Shaping a nanobody against 2-dehydro-3-deoxy-D-gluconate 5-dehydrogenase

The starting design is a nanobody facing a helix and nearby loops of this bacterial enzyme. All structures and binding effects here are computed, not measured.

Target: MFTKNFALEMAPYGILANAIAPGGIITAGTSNLSADGAADEQMKAMLEKFARQIPLGRMGNLDDIGKVAVFLASQAADYMTGSLVVVDGGRLLA

Starting design: DVQLVESGGGLVQPGGSLRLSCAASESIIRNHLIAWYRQGPGEQRELVAVILVNGGTPYADSVKGRFTISRDNAKNMVYLLMSNLRPEDTAVYYCNRGSRGPWGQGTQVTVSS

The two are predicted to dock like this:
């Protein structure tokens, strides 16, 4: 609710406010697991199974989020304020 | 590295519920995946549930639908809510940054009538 309230407060000043809700994103902490031994195999298997449940068929990455952030900062989003943009490969639909 | 501290275990009847807690620094909770593992007597440590930094909560098939992992960044905590517990869930439960670093003492969960 913070984003919607802030967007309303800032709109008279011409300031836009939007938010991104990421899901299923692999980060640097997750990427470090690929260098490990046996415990890494359980984690890899679980993450691969999890990725198969995502409708787009893969885990997201930070670049997937960054592209949306660039869009929200661009002129293409000039009539958007107070929006929550879910970026999760469809995971919540599955 | 700073060790994660487990708590919340206990004795519970089959079908019961417990919530385990994993305490760590703000930096660890915010910036790393956190995983719950368990180890029964004479068994190898089993990965049970993972909470990813910015989403996703994968589960082992043995606990899916019964266990829920969550994160509270304001309290620097990760939780494992265990519901509909069964005797085969009896184990010492550990939280860890994906099997990195030293393991804590864990928290004992015993499911027995």
């Amino acid at each position: 609710m913070f984003t919607k309230n802030f967007a309303l407060e800032m709109a008279p000043y011409g300031i836009l406010a939007n938010a991104i809700a990421p899901g299923g994103i692999i980060t640097a902490g997750t990427s470090n697991l690929s260098a490990d031994g046996a415990a890494d195999e359980q984690m890899k298997a679980m993450l691969e199974k999890f990725a198969r449940q995502i409708p787009l068929g893969r885990m997201g990455n930070l670049d997937d989020i960054g592209k949306v952030a660039v869009f929200l900062a661009s002129q293409a989003a000039d009539y958007m304020t107070g929006s929550l943009v879910v970026v999760d490969g469809g995971r919540l639909l599955a | 590295d700073v060790q994660l501290v487990e708590s919340g275990g206990g004795l519970v009847q089959p079908g019961g519920s417990l919530r385990l807690s994993c305490a760590a620094s703000e930096s660890i909770i915010r910036n790393h995946l956190i995983a719950w593992y368990r180890q029964g007597p004479g068994e190898q440590r089993e990965l049970v549930a993972v909470i990813l930094v910015n989403g996703g909560t994968p589960y082992a098939d043995s606990v899916k639908g019964r266990f829920t992992i969550s994160r509270d960044n304001a309290k620097n905590m990760v939780y494992l809510l265990m519901s509909n517990l069964r005797p085969e869930d009896t184990a010492v439960y550990y939280c860890n940054r994906g099997s990195r670093g030293p393991w804590g003492q864990g928290t004992q969960v015993t499911v027995s009538s």

Numbering runs sequentially along each chain, without an antibody scheme. The binder's framework L47 and its CDR2 loop cover target M43, M46 and F50, while framework D61 forms a salt bridge with target K49. CDR1 rests on target T30, and CDR3 on target A39 and N32. Every replacement is made in the binder, starting from the best design so far.

Do G to D at position 56 and P to I at position 58 weaken or strengthen predicted binding?

Result: They strengthen it, and both are kept. In CDR2, G56 only grazed target F50. D56 packs against it, hydrogen-bonds to the target's G24 backbone and forms a salt bridge with target R91, a plausible source of the gain. I58 covers target M46 and F50, as proline did.

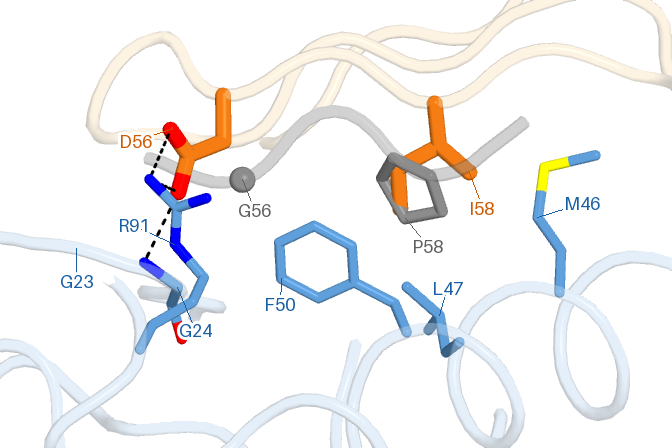
G to D at 56 and P to I at 58 near target G24, M46, F50 and R91, with old side chains gray, new ones orange and target residues blue. Here and below, any dashes link polar atoms that lie close in one sampled model; the text goes by what most predictions agree on, which may be fewer bonds.

Do S to A at position 99 and R to E at position 100 strengthen the predicted hold?

Result: No, it stays roughly level, and neither is kept. In CDR3, A99 packs on target A39, where serine only brushed the surface. Neither residue at 100 makes a lasting contact, which may be why reversing the charge matters little.

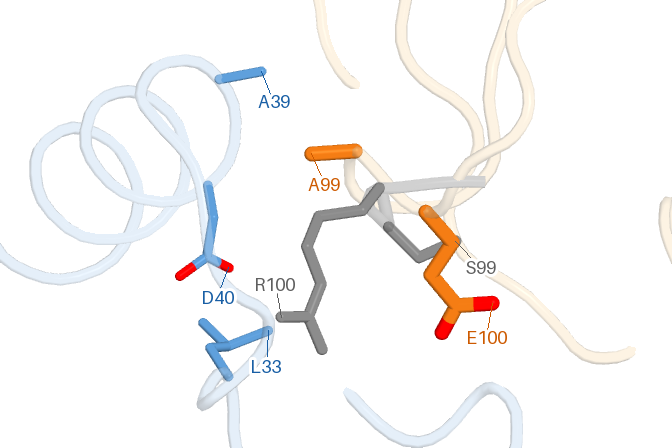
S to A at 99 and R to E at 100 near target L33, A39 and D40.

Would Y to K at position 59 and S to A at position 99 strengthen the modelled grip?

Result: No, it is about the same, and neither is kept. Both residues at 59 merely skim target M46, and position 99 stays at the fringe of the interface.

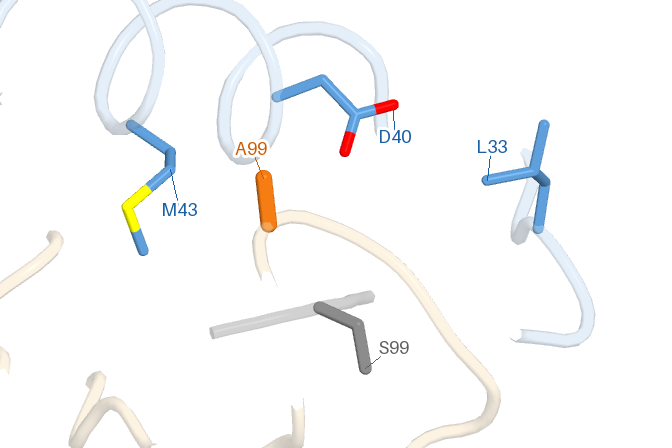
S to A at 99 near target L33, D40 and M43.

Is predicted binding tighter or looser after N to G at position 31 and S to P at position 99?

Result: Neither, really, so the design stays unchanged. Position 31 in CDR1 hardly reaches target T27 either way. P99 adds packing on target L33, A39 and D40 without evident benefit.

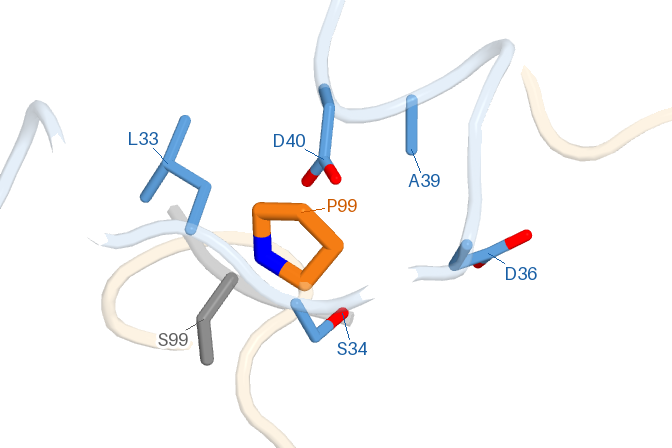
S to P at 99 near target L33, A39 and D40.

Is a variant with N to R at position 31, D to R at position 56, Y to A at position 59 and R to T at position 100 a predicted improvement or regression?

Result: A large regression, with no reliable placement from which to read contacts. Arginine at 56 would trade the salt bridge to target R91 for repulsion, a likely cause, though four replacements share the blame.

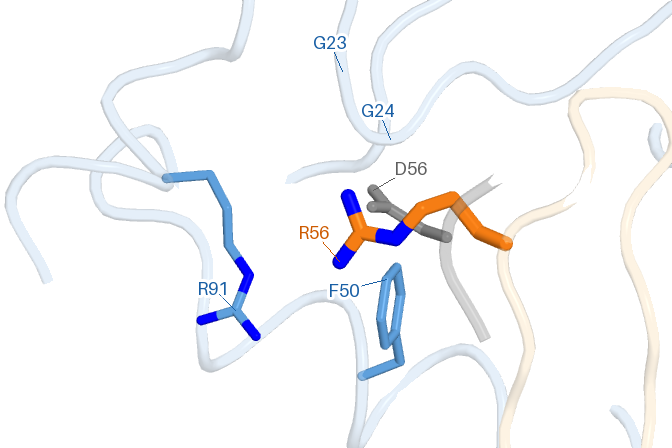
D to R at 56 near target G24, F50 and R91.

Do N to Y at position 31 and I to V at position 58 weaken or strengthen computed binding?

Result: They weaken it. Y31 finds no stable partner, and V58 still meets target M46 and F50. The smaller valine may fit less snugly, but the contacts do not settle the cause.

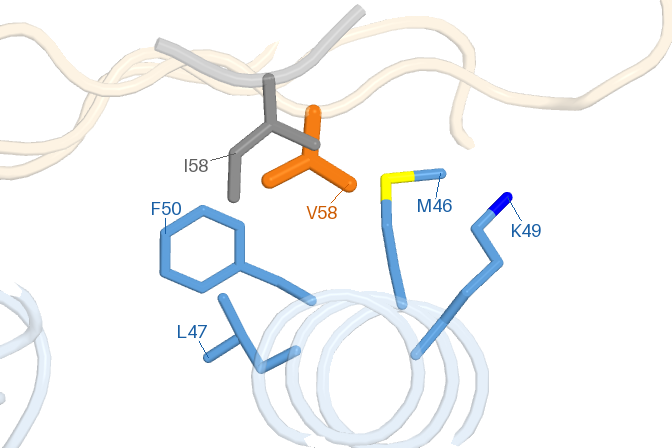
I to V at 58 near target M46 and F50.

Do D to G at position 56 and G to A at position 98 strengthen the predicted hold?

Result: No, it gets weaker. G56 gives up the bonds to target G24 and R91, and binder N54 loses target P22. Position 98 stays marginal, so the missing aspartate is the likelier cause.

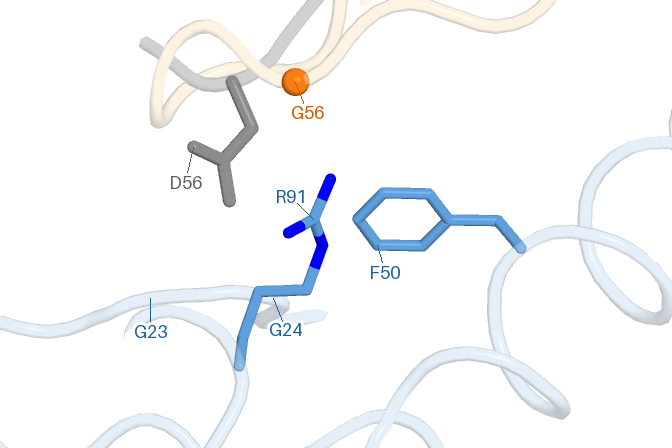
D to G at 56 near target G24, F50 and R91.

Would N to F at position 54 and R to E at position 100 strengthen the modelled grip?

Result: Yes, and both are carried forward. In CDR2, N54 hydrogen-bonded to the backbone of target P22, G24 and I25. F54 instead packs on target P22, I25 and L62, suggesting that this nonpolar patch rewards a ring. E100 gains hydrogen bonds to target A39 and D40, though it sits near D40's like charge.

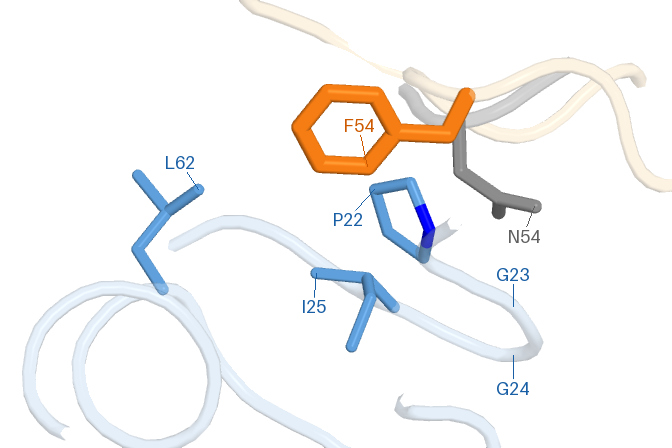
N to F at 54 near target P22, I25 and L62.

Is predicted binding tighter or looser after V to I at position 50, G to W at position 98, S to A at position 99 and G to T at position 101?

Result: Tighter, and all four are kept. I50 retains valine's contacts with target M43 and M46, while three loosely engaged CDR3 positions take hold. W98 packs on target M43 and L47 and hydrogen-bonds to target D40, using both its broad ring and its NH. A99 and T101 make backbone hydrogen bonds with target D36 and S34, respectively. Binder R45 and W103 also engage target D36. The credit cannot be divided.

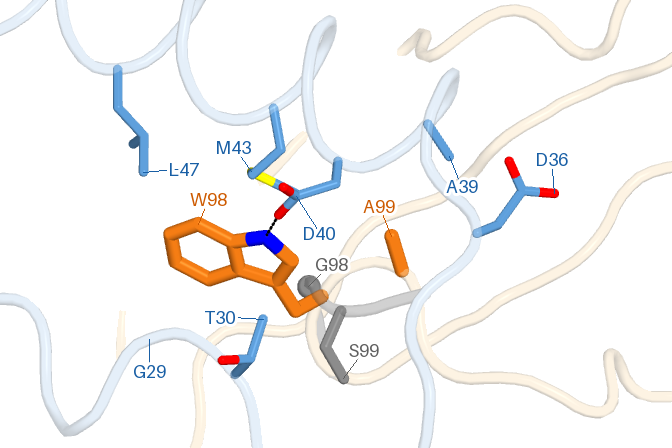
G to W at 98 and S to A at 99 near target D36, D40, M43 and L47.

Is a variant with V to I at position 53, F to N at position 54, W to G at position 98 and A to S at position 99 a predicted improvement or regression?

Result: A regression. I53 adds target L62, and N54 recovers its hydrogen bonds. However, G98 and S99 scarcely reach the target, and binder T101 lets go of target S34, so a loosened CDR3 may outweigh those additions.

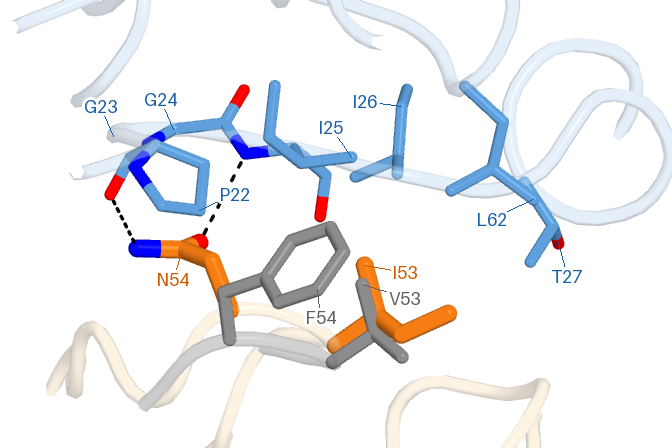
F to N at 54 and V to I at 53 near target P22, I25, T27 and L62.

Do V to A at position 53, F to Y at position 54, D to E at position 56 and T to V at position 101 weaken or strengthen computed binding?

Result: They weaken it. E56 preserves the salt bridge, but A53 loses target I25 and Y54 loses target L62. V101, lacking threonine's hydroxyl, no longer holds target S34 or D36. Any of these losses could contribute.

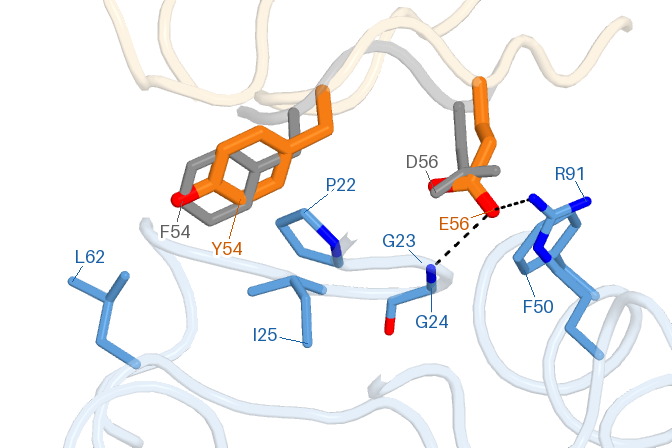
D to E at 56 and F to Y at 54 near target P22, I25, L62 and R91.

Do L to M at position 52 and T to Y at position 101 strengthen the predicted hold?

Result: No, it gets weaker. M52 trades target G24 for F50 and M59. Y101 loses threonine's hold on target S34 and D36, perhaps through its bulk, and binder D61 loses its salt bridge.

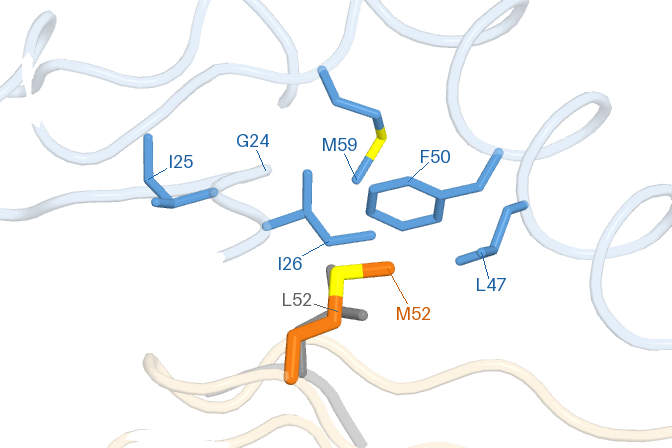
L to M at 52 near target G24, F50 and M59.

Would I to H at position 58 and W to T at position 98 strengthen the modelled grip?

Result: No, it weakens greatly. H58 puts a polar ring against the oily target M46 and F50. T98 keeps target M43 but loses L47 and D40, and binder A99 slips off target D36. Both replacements probably hurt.

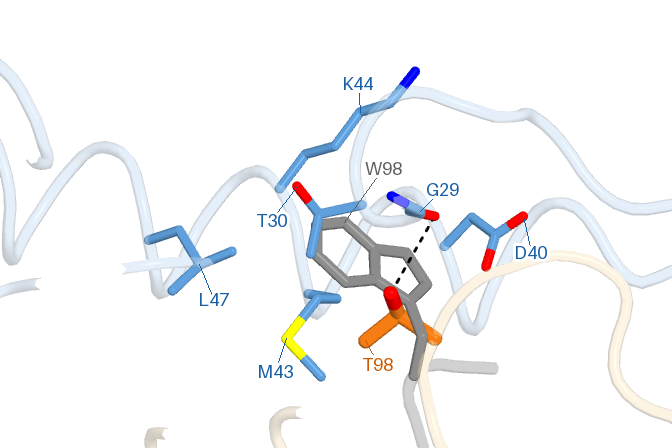
W to T at 98 near target D40, M43 and L47.

Is predicted binding tighter or looser after D to N at position 56 and A to H at position 99?

Result: Looser. Neutral N56 keeps the hydrogen bond to target G24 but cannot form the salt bridge. H99 moves from target D36, A39 and D40 to target L33, and binder T101 comes free. Either change could be responsible.

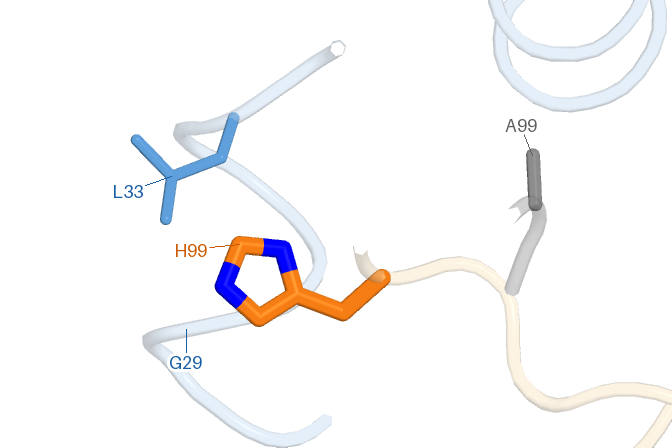
A to H at 99 near target G29 and L33, with the old binder laid onto the new pose.

Is a variant with I to P at position 58, W to G at position 98, A to S at position 99 and E to H at position 100 a predicted improvement or regression?

Result: A regression. P58 keeps isoleucine's partners, and H100 gains a hydrogen bond to target S34. That apparently cannot offset G98 and S99 losing their grip on target D36, D40, M43 and L47.

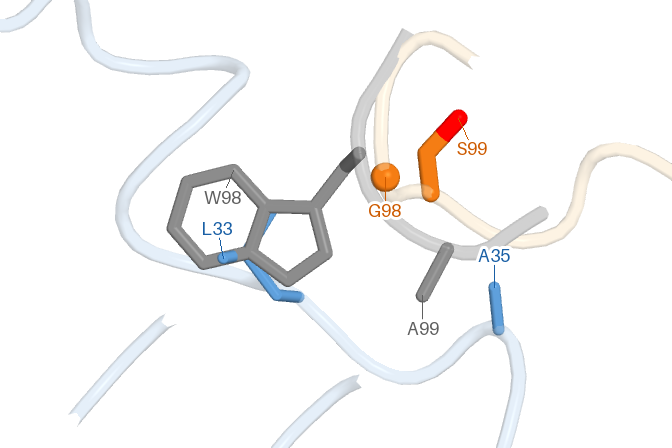
A to S at 99 and W to G at 98 near target L33 and A35, with the old binder laid onto the new pose.

Do L to A at position 52 and A to S at position 99 weaken or strengthen computed binding?

Result: They weaken it greatly. A52 loses leucine's packing on target G24, S99 loses target D36, A39 and D40, and binder T101 detaches. Disturbing two loops together may explain the size of the drop.

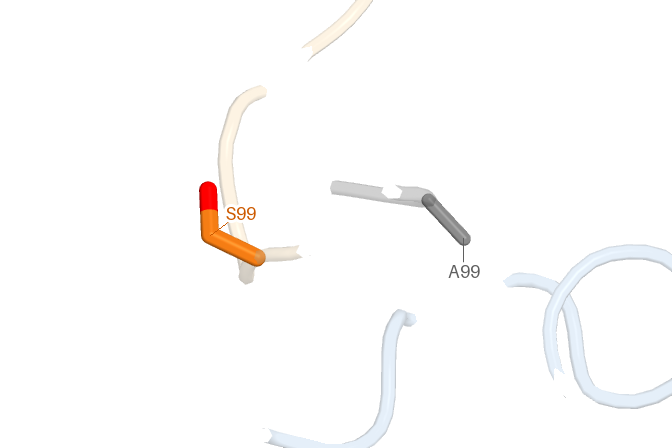
A to S at 99, with the old binder laid onto the new pose and no target residue close enough to draw.

The best design overall comes from the ninth trial. It is predicted to bind far better than the start, with moderate confidence in its interface.

Final design: DVQLVESGGGLVQPGGSLRLSCAASESIIRNHLIAWYRQGPGEQRELVAIILVFGDTIYADSVKGRFTISRDNAKNMVYLLMSNLRPEDTAVYYCNRWAETPWGQGTQVTVSS

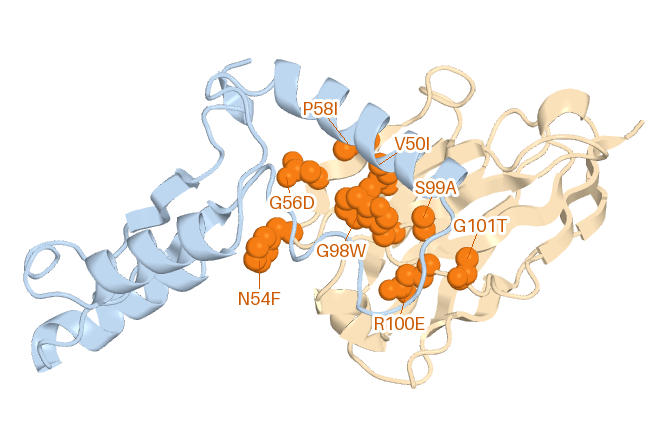
The final complex, with the target pale blue, the binder pale orange and side chains that differ from the start as orange spheres.

What does this target want from a binder?

The predictions favor nonpolar cover for the target's M43, M46, L47 and F50, supplied by binder L47, I50, I58 and W98. They favor an acid at binder position 56 facing target R91, with L52, V53 and F54 packed along the target's loop from P22 to T27. In CDR3, they favor W98, a small A99 and a hydroxyl-bearing T101 together, holding target S34, D36 and D40.

They argue against removing or reversing the charge at 56, shrinking 52 or 98, putting a polar ring at 58, or replacing A99 or T101 once CDR3 is seated. Because replacements always come in groups, these preferences are inferences about combinations.